Client: What surface does this antibody Fv cover on its target, a bacterial DUF3144 domain-containing protein?

The target sequence is MTHDDRDNETWLLDATDEIVSAKAEIGFAAMTSIQRVTYCLWVADYGMRNAGDLTTAIDLFASFMRDGHVAAKEAGLPHSAHMFSLSIADLEARYLGLFDGVVNEIRAV

The starting design is VH: QVQLVQSGAEVKKPGASVKVSCKASGYTRYVKGINWVRQAPGQGLEWMGEIIIPSGQTYYDEKFQGRVTMTRDTSISTAYMELSRLRSDDTAVYYCARDIFTNNGFEDYWGQGTTVTVSS VL: DIQMTQSPSFLSASVGDRVTITCRASQSISNRLAWYQQKPEKAPKRLIYRASTLLSGVPSRFSGSGSGTEFTLTISSLQPEDFATYYCQQNSGFYKTFGQGTKLEIK

The two are predicted to dock like this:
């Protein structure tokens, strides 16, 4: 593996291109647990960075919190599982602060 | 740093189509959603729709459903809005816009606008 | 399909005046309401998001309030540069709606 110096926002954008294509091709349920948690993270990131809240995230993928939590637990990702266990209000308040820890955890797999 | 640069003015006949481009320059990797907004002469702002850049998924206002198509080409950092079956009341300035929420709140970016004139 | 109704459509005021613009939603939008300012021949500029939070660089004479279905933009002491058209926008999801606008002119 090559060393990966990308910042976490850039990494997630690149990962999203692949994950969005996979979801379109094989469906969410057929994706790996890492792919599923990454997709749910992208949904949260889209809402927070485009709307400043999770209203558009809910419109985009209504189950992203539950499905992200399930996938994070299946993949053994405690920071990600914690984030997806929050209430919508708590996640809206904390997302920008949690982002790097969650992405770092996913990238370490 | 991020700029949205739109294609030039268009003059069209009723019944034709117009396709407006919106190119993101600067730090293009953070362009996640593009909104399209129009404003007819002397009128208010009218939201037309949004395209999600990574997925291509679109959300259109009811008024334009069936006549508008929003697309993107991520390889050249460009979004497109096409409006078909043009009528004289489609004469307007068409804007692309993006928002990004940061620790400092929203950072809004608007294209310069594209004037589309529909006349017989 | 959320409708946004602004009042008044037109407002004439003097420098130094306190002005208030109201926006009503056809259903609850919580606090998902933005206020925009537009000057002639320019793209709109967001002033306020989440009903009451000012964007960086927006003068403190601007304030927003409300939740649910009724929202207010207040300019506490009108300045010459504040003469513009103001729009509310609901953004409680992907489908957004602008109010029809309020043109604020010098008396």

Consultant: It covers a mostly helical surface where acidic side chains mix with aromatic and aliphatic ones. All structures and binding changes here are computer predictions, not laboratory measurements.

Numbering is sequential along each chain. Binder residues carry VH or VL, and unprefixed residues belong to the target. At the start, CDR-H1 meets the helix around L13 and reaches D45, CDR-H2 rests against W42 and Y46, and CDR-H3 covers M48, R49 and the loop at G52. VL lies over D53, T55 and D59.

Client: The first step is VH Y59N. Is that neutral as far as binding goes?

Consultant: Yes, it is predicted to be neutral, so the starting design remains the current lead. This CDR-H2 tyrosine only grazes D59 and L60, and asparagine makes no consistent target contact. The ring probably contributes little.

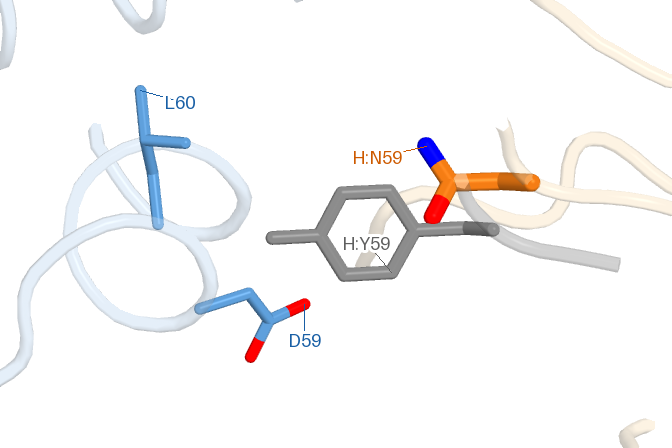
VH Y59N beside target D59 and L60, with the old side chain gray, the new one orange and target residues blue. These views use one predicted model apiece and draw its polar contacts as dashes; a bond that most other predictions lack is treated as absent in the text.

Client: Compare VH G33R with the current lead: which binds more tightly?

Consultant: The current lead does, by prediction. This CDR-H1 glycine sits just within reach of Y46 and N50. There may be no room for a long, charged side chain, but the variant cannot be placed reliably, so that is an inference.

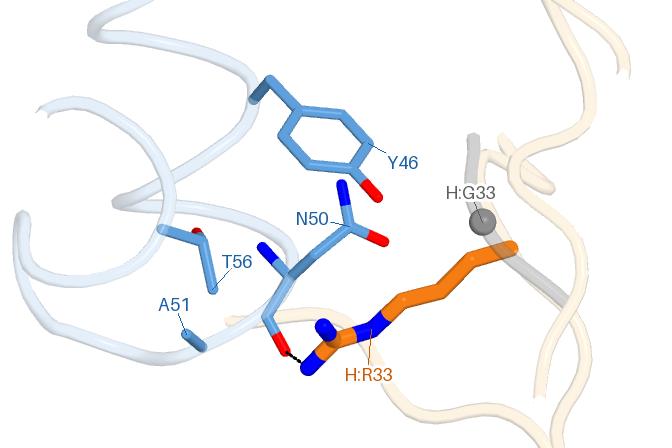
VH G33R with target Y46, N50, A51 and T56.

Client: Would VL R32M be a gain or a loss for binding?

Consultant: A large predicted loss. The CDR-L1 arginine lies against D53 and T55 and forms salt bridges with D53 and E92. Methionine is long but uncharged. Its placement is uncertain, though losing those charge pairs is the likely cost.

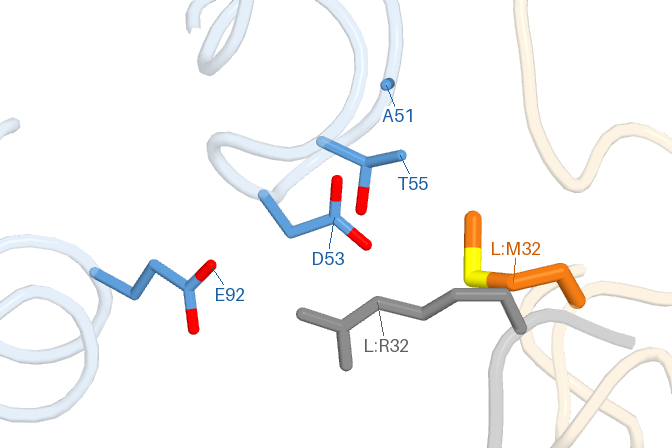
VL R32M with target D53, T55 and E92.

Client: Where does VH P54Y stand relative to the current lead?

Consultant: Behind it in predicted binding. The CDR-H2 proline nestles against T16 and W42. The tyrosine variant has no dependable binding geometry; its large, rigid ring may fit poorly between them.

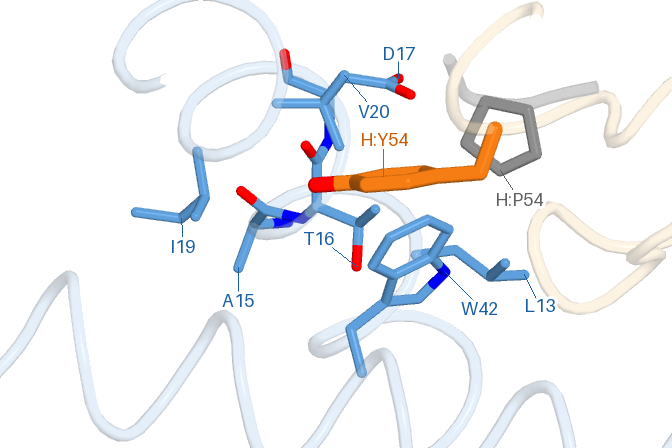
VH P54Y laid onto the earlier design's pose, with target L13, T16, D17, V20 and W42.

Client: Is VL F94P a neutral mutation?

Consultant: No, it is predicted to be detrimental. This CDR-L3 phenylalanine contacts Y46, T56, D59 and L60, and its backbone hydrogen-bonds to D59. Proline removes the aromatic ring and the backbone NH and restricts the loop. Any of these could matter, and the variant's structure is too uncertain to separate them.

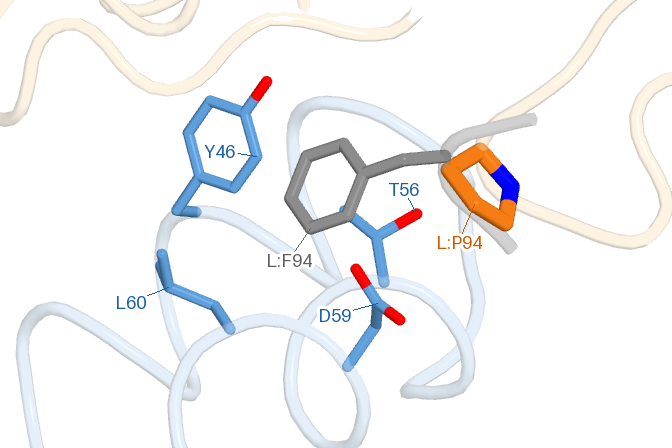
VL F94P with target Y46, T56, D59 and L60.

Client: Which binds more tightly, VH K32R or the current lead?

Consultant: The variant, by a wide predicted margin, and it becomes the current lead. The CDR-H1 lysine pairs with D45 and leans on Y46. Arginine keeps both contacts, adds a salt bridge to E9 and packs against L13 and R49. Its broad guanidinium group spans both acids, which seems to outweigh the positive charge of R49, close to either side chain. Elsewhere, VH P54 loses contact with W42.

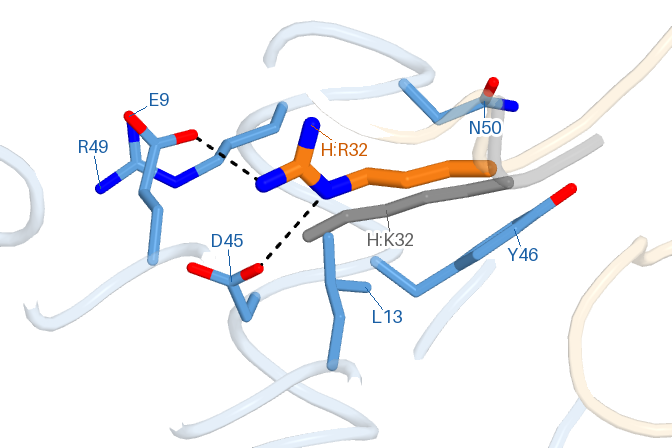
VH K32R with target E9, L13, D45, Y46 and R49.

Client: Would VH S55W be a gain or a loss?

Consultant: A large computed loss, so serine stays. In CDR-H2 it merely brushes V20, whereas tryptophan presses against V20, W42 and L60. Some contacts also appear elsewhere, but VH I52 loses W42 and L60, and VH R32 loses Y46. The bulky ring may win its contacts by displacing better-placed neighbors.

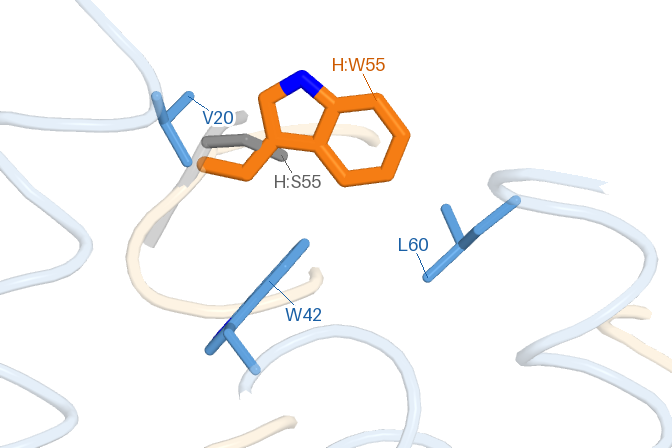
VH S55W with target V20, W42 and L60.

Client: Where does VL G93L stand against the current lead?

Consultant: Far behind, according to the prediction. This CDR-L3 glycine hydrogen-bonds to T55 through its backbone. The leucine variant yields no trustworthy pose. Perhaps the loop needs glycine's small size or its unusual backbone freedom.

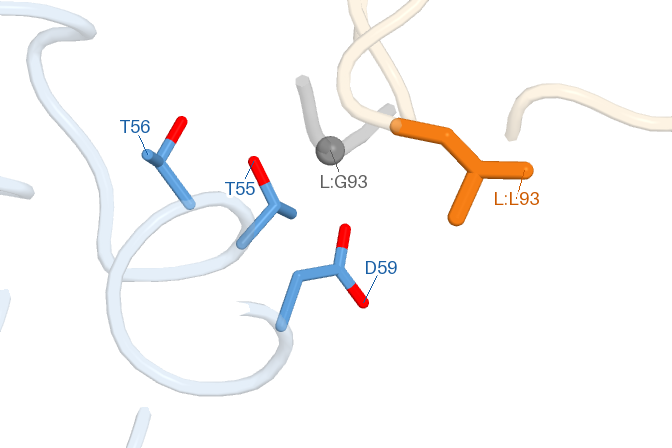
VL G93L with target T55, T56 and D59.

Client: Is VH P54L neutral for binding?

Consultant: No, it is predicted to be beneficial, and it joins VH K32R in the current lead. Proline at this stage rests only on T16, while leucine reaches L13, T16, D17, V20 and W42. The backbone of VH G33 also gains a hydrogen bond to N50. A branched aliphatic side chain apparently fills this largely hydrophobic patch better than compact proline or the bulkier tyrosine tried earlier.

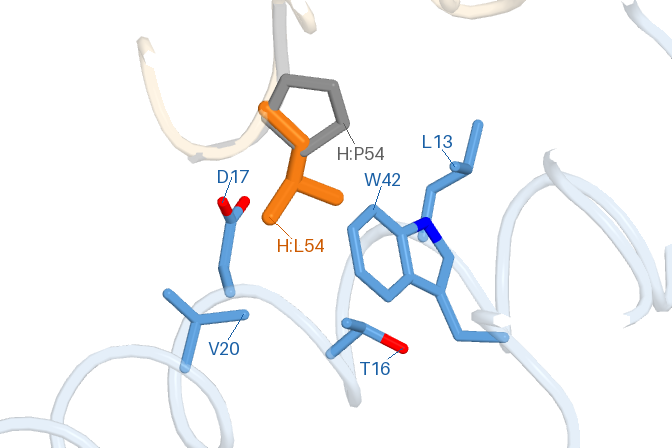
VH P54L with target L13, T16, D17, V20 and W42.

Client: Compare VH F101L with the current lead: which holds the target more tightly?

Consultant: The current lead is expected to. Both CDR-H3 residues touch M48, R49, G52 and L96 and make a main-chain hydrogen bond with R49. Elsewhere, VH N103 loses L96 and VH R32 picks up N50. The contacts do not clearly explain the drop, though a flat ring may cover this surface more fully.

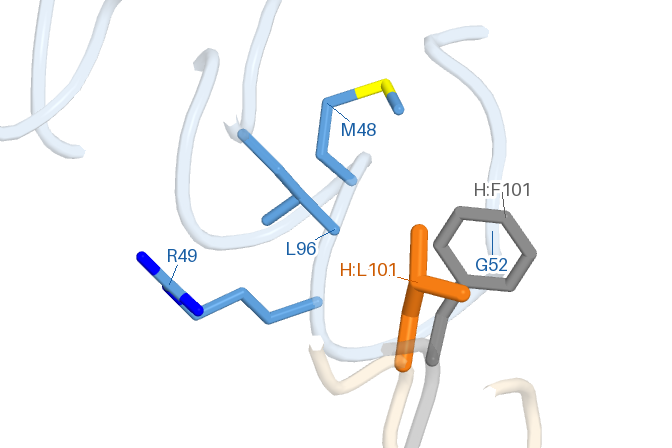
VH F101L with target M48, R49, G52 and L96.

Client: Would VH R32Y be a gain or a loss?

Consultant: Neither one, as modelled, so arginine stays. Tyrosine gives up the salt bridges to E9 and D45, but hydrogen-bonds to D45 and lies against L13, Y46, R49 and N50. It also removes the like charge beside R49. These effects plausibly balance, suggesting that a positive charge is not essential here.

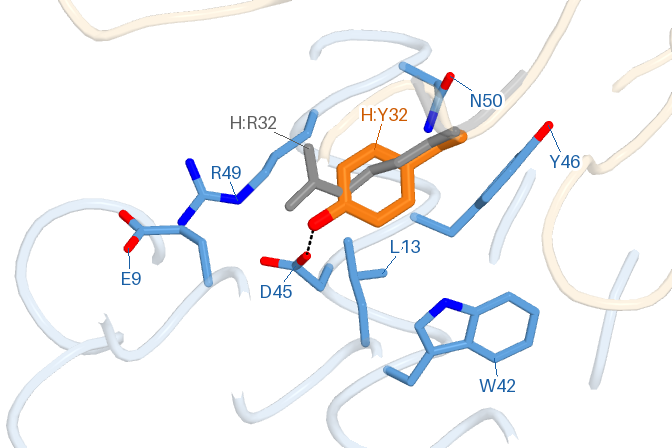
VH R32Y with target E9, L13, D45, Y46, R49 and N50.

Client: Where does the step to VL G93N leave the design relative to the current lead?

Consultant: Far behind in predicted binding. The backbone hydrogen bond to T55 disappears, and asparagine only skims T56 and D59. VH I100 gains contact with R49, but VH G33 loses N50, VH L54 loses V20 and VH N103 loses L96. With both leucine and asparagine faring badly, the trouble probably lies in adding a side chain, whatever its polarity.

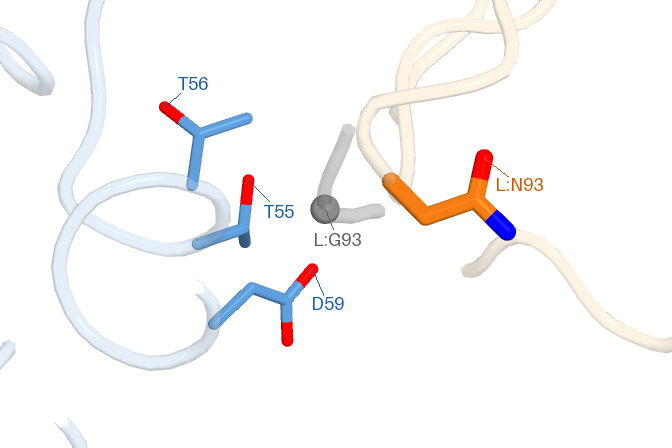
VL G93N with target T55, T56 and D59.

Client: Is VH Y30K a neutral mutation?

Consultant: No, it improves predicted binding and is carried into the current lead. The CDR-H1 tyrosine hydrogen-bonds to D7 and T10 and rests on E9. Lysine keeps the E9 contact and trades those hydrogen bonds for a salt bridge with D7. A flexible, positive side chain likely suits this acidic stretch better.

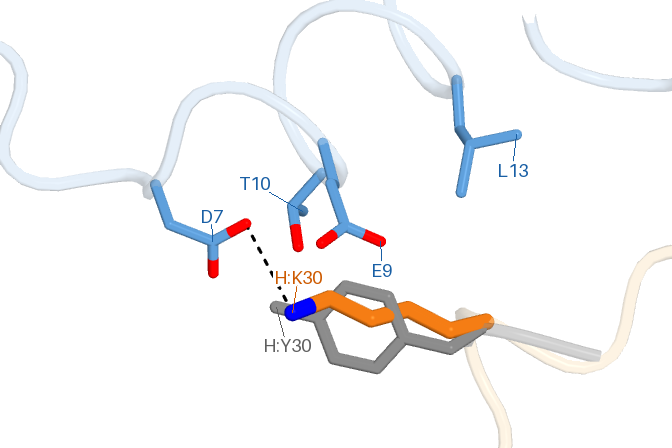
VH Y30K with target D7, E9, T10 and L13.

Client: Between VL R50K and the current lead, which binds more tightly?

Consultant: Neither; they look equivalent in the prediction, and arginine is retained. Either CDR-L2 side chain donates a hydrogen bond to the backbone of G52, which may be all this position needs to do.

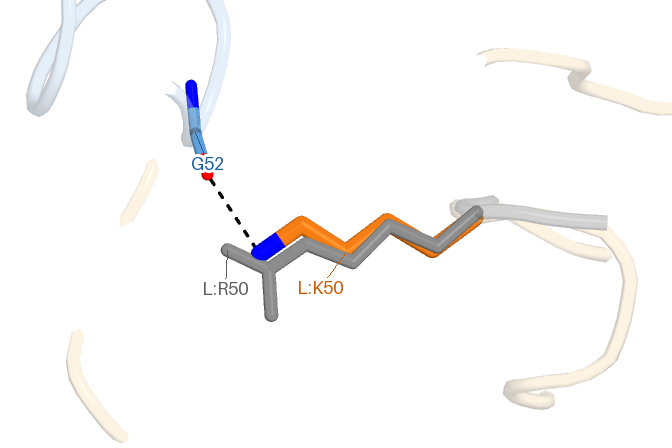
VL R50K with target G52.

Client: Would VH R32S be a gain or a loss?

Consultant: A predicted loss. Serine scarcely reaches Y46 and N50, giving up arginine's packing and its salt bridges to E9 and D45. Nearby, VH R29 switches from D14 to E9 and lets go of L13. Since tyrosine holds level here, lost reach and packing seem a better explanation than lost charge alone.

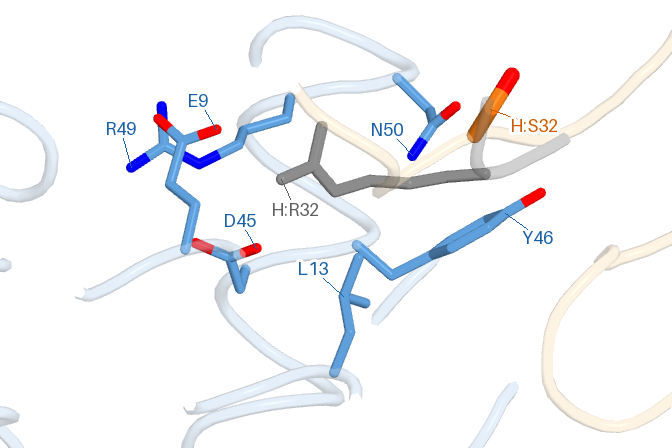
VH R32S with target E9, L13, D45, Y46, R49 and N50.

Client: Which design ranks highest overall?

Consultant: The one carrying VH Y30K/K32R/P54L. Its predicted binding is far better than the starting design's, and its interface is modelled with confidence.

Its sequence is VH: QVQLVQSGAEVKKPGASVKVSCKASGYTRKVRGINWVRQAPGQGLEWMGEIIILSGQTYYDEKFQGRVTMTRDTSISTAYMELSRLRSDDTAVYYCARDIFTNNGFEDYWGQGTTVTVSS VL: DIQMTQSPSFLSASVGDRVTITCRASQSISNRLAWYQQKPEKAPKRLIYRASTLLSGVPSRFSGSGSGTEFTLTISSLQPEDFATYYCQQNSGFYKTFGQGTKLEIK

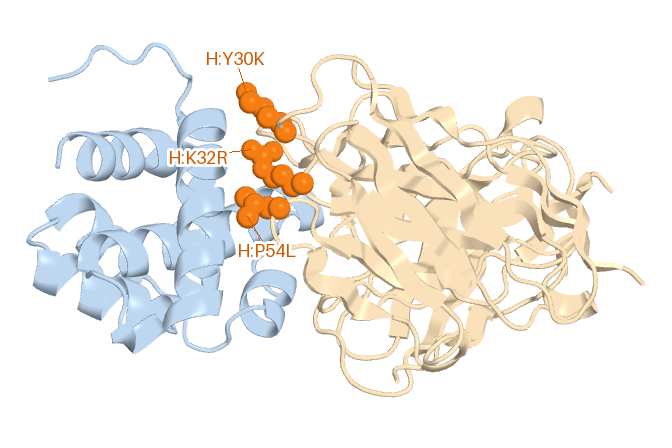
The whole final complex, with the target pale blue, the binder pale orange and the VH Y30K/K32R/P54L side chains as orange spheres.

Client: What does this target want from a binder?

Consultant: The predictions favor positive side chains facing its acids: VH K30 at D7, VL R32 at D53 and E92, and VH R32 at E9 and D45. At VH 32, tyrosine serves about as well, so the need seems to be a large side chain that bonds to D45 and packs against L13, Y46 and R49. Either arginine or lysine suits VL 50.

For packing, they favor leucine at VH 54 against L13, V20 and W42, phenylalanine at VH 101 over M48 and L96, and phenylalanine at VL 94 beside Y46 and L60. They also favor glycine at VH 33 and VL 93, where the backbone makes the hydrogen bonds.

They argue against replacing those glycines, putting large aromatics at VH 54 or VH 55, shrinking VH 32 to serine, removing the charge of VL R32 or giving up either phenylalanine ring. Extra bulk appears to help only when it leaves the important neighboring contacts in place.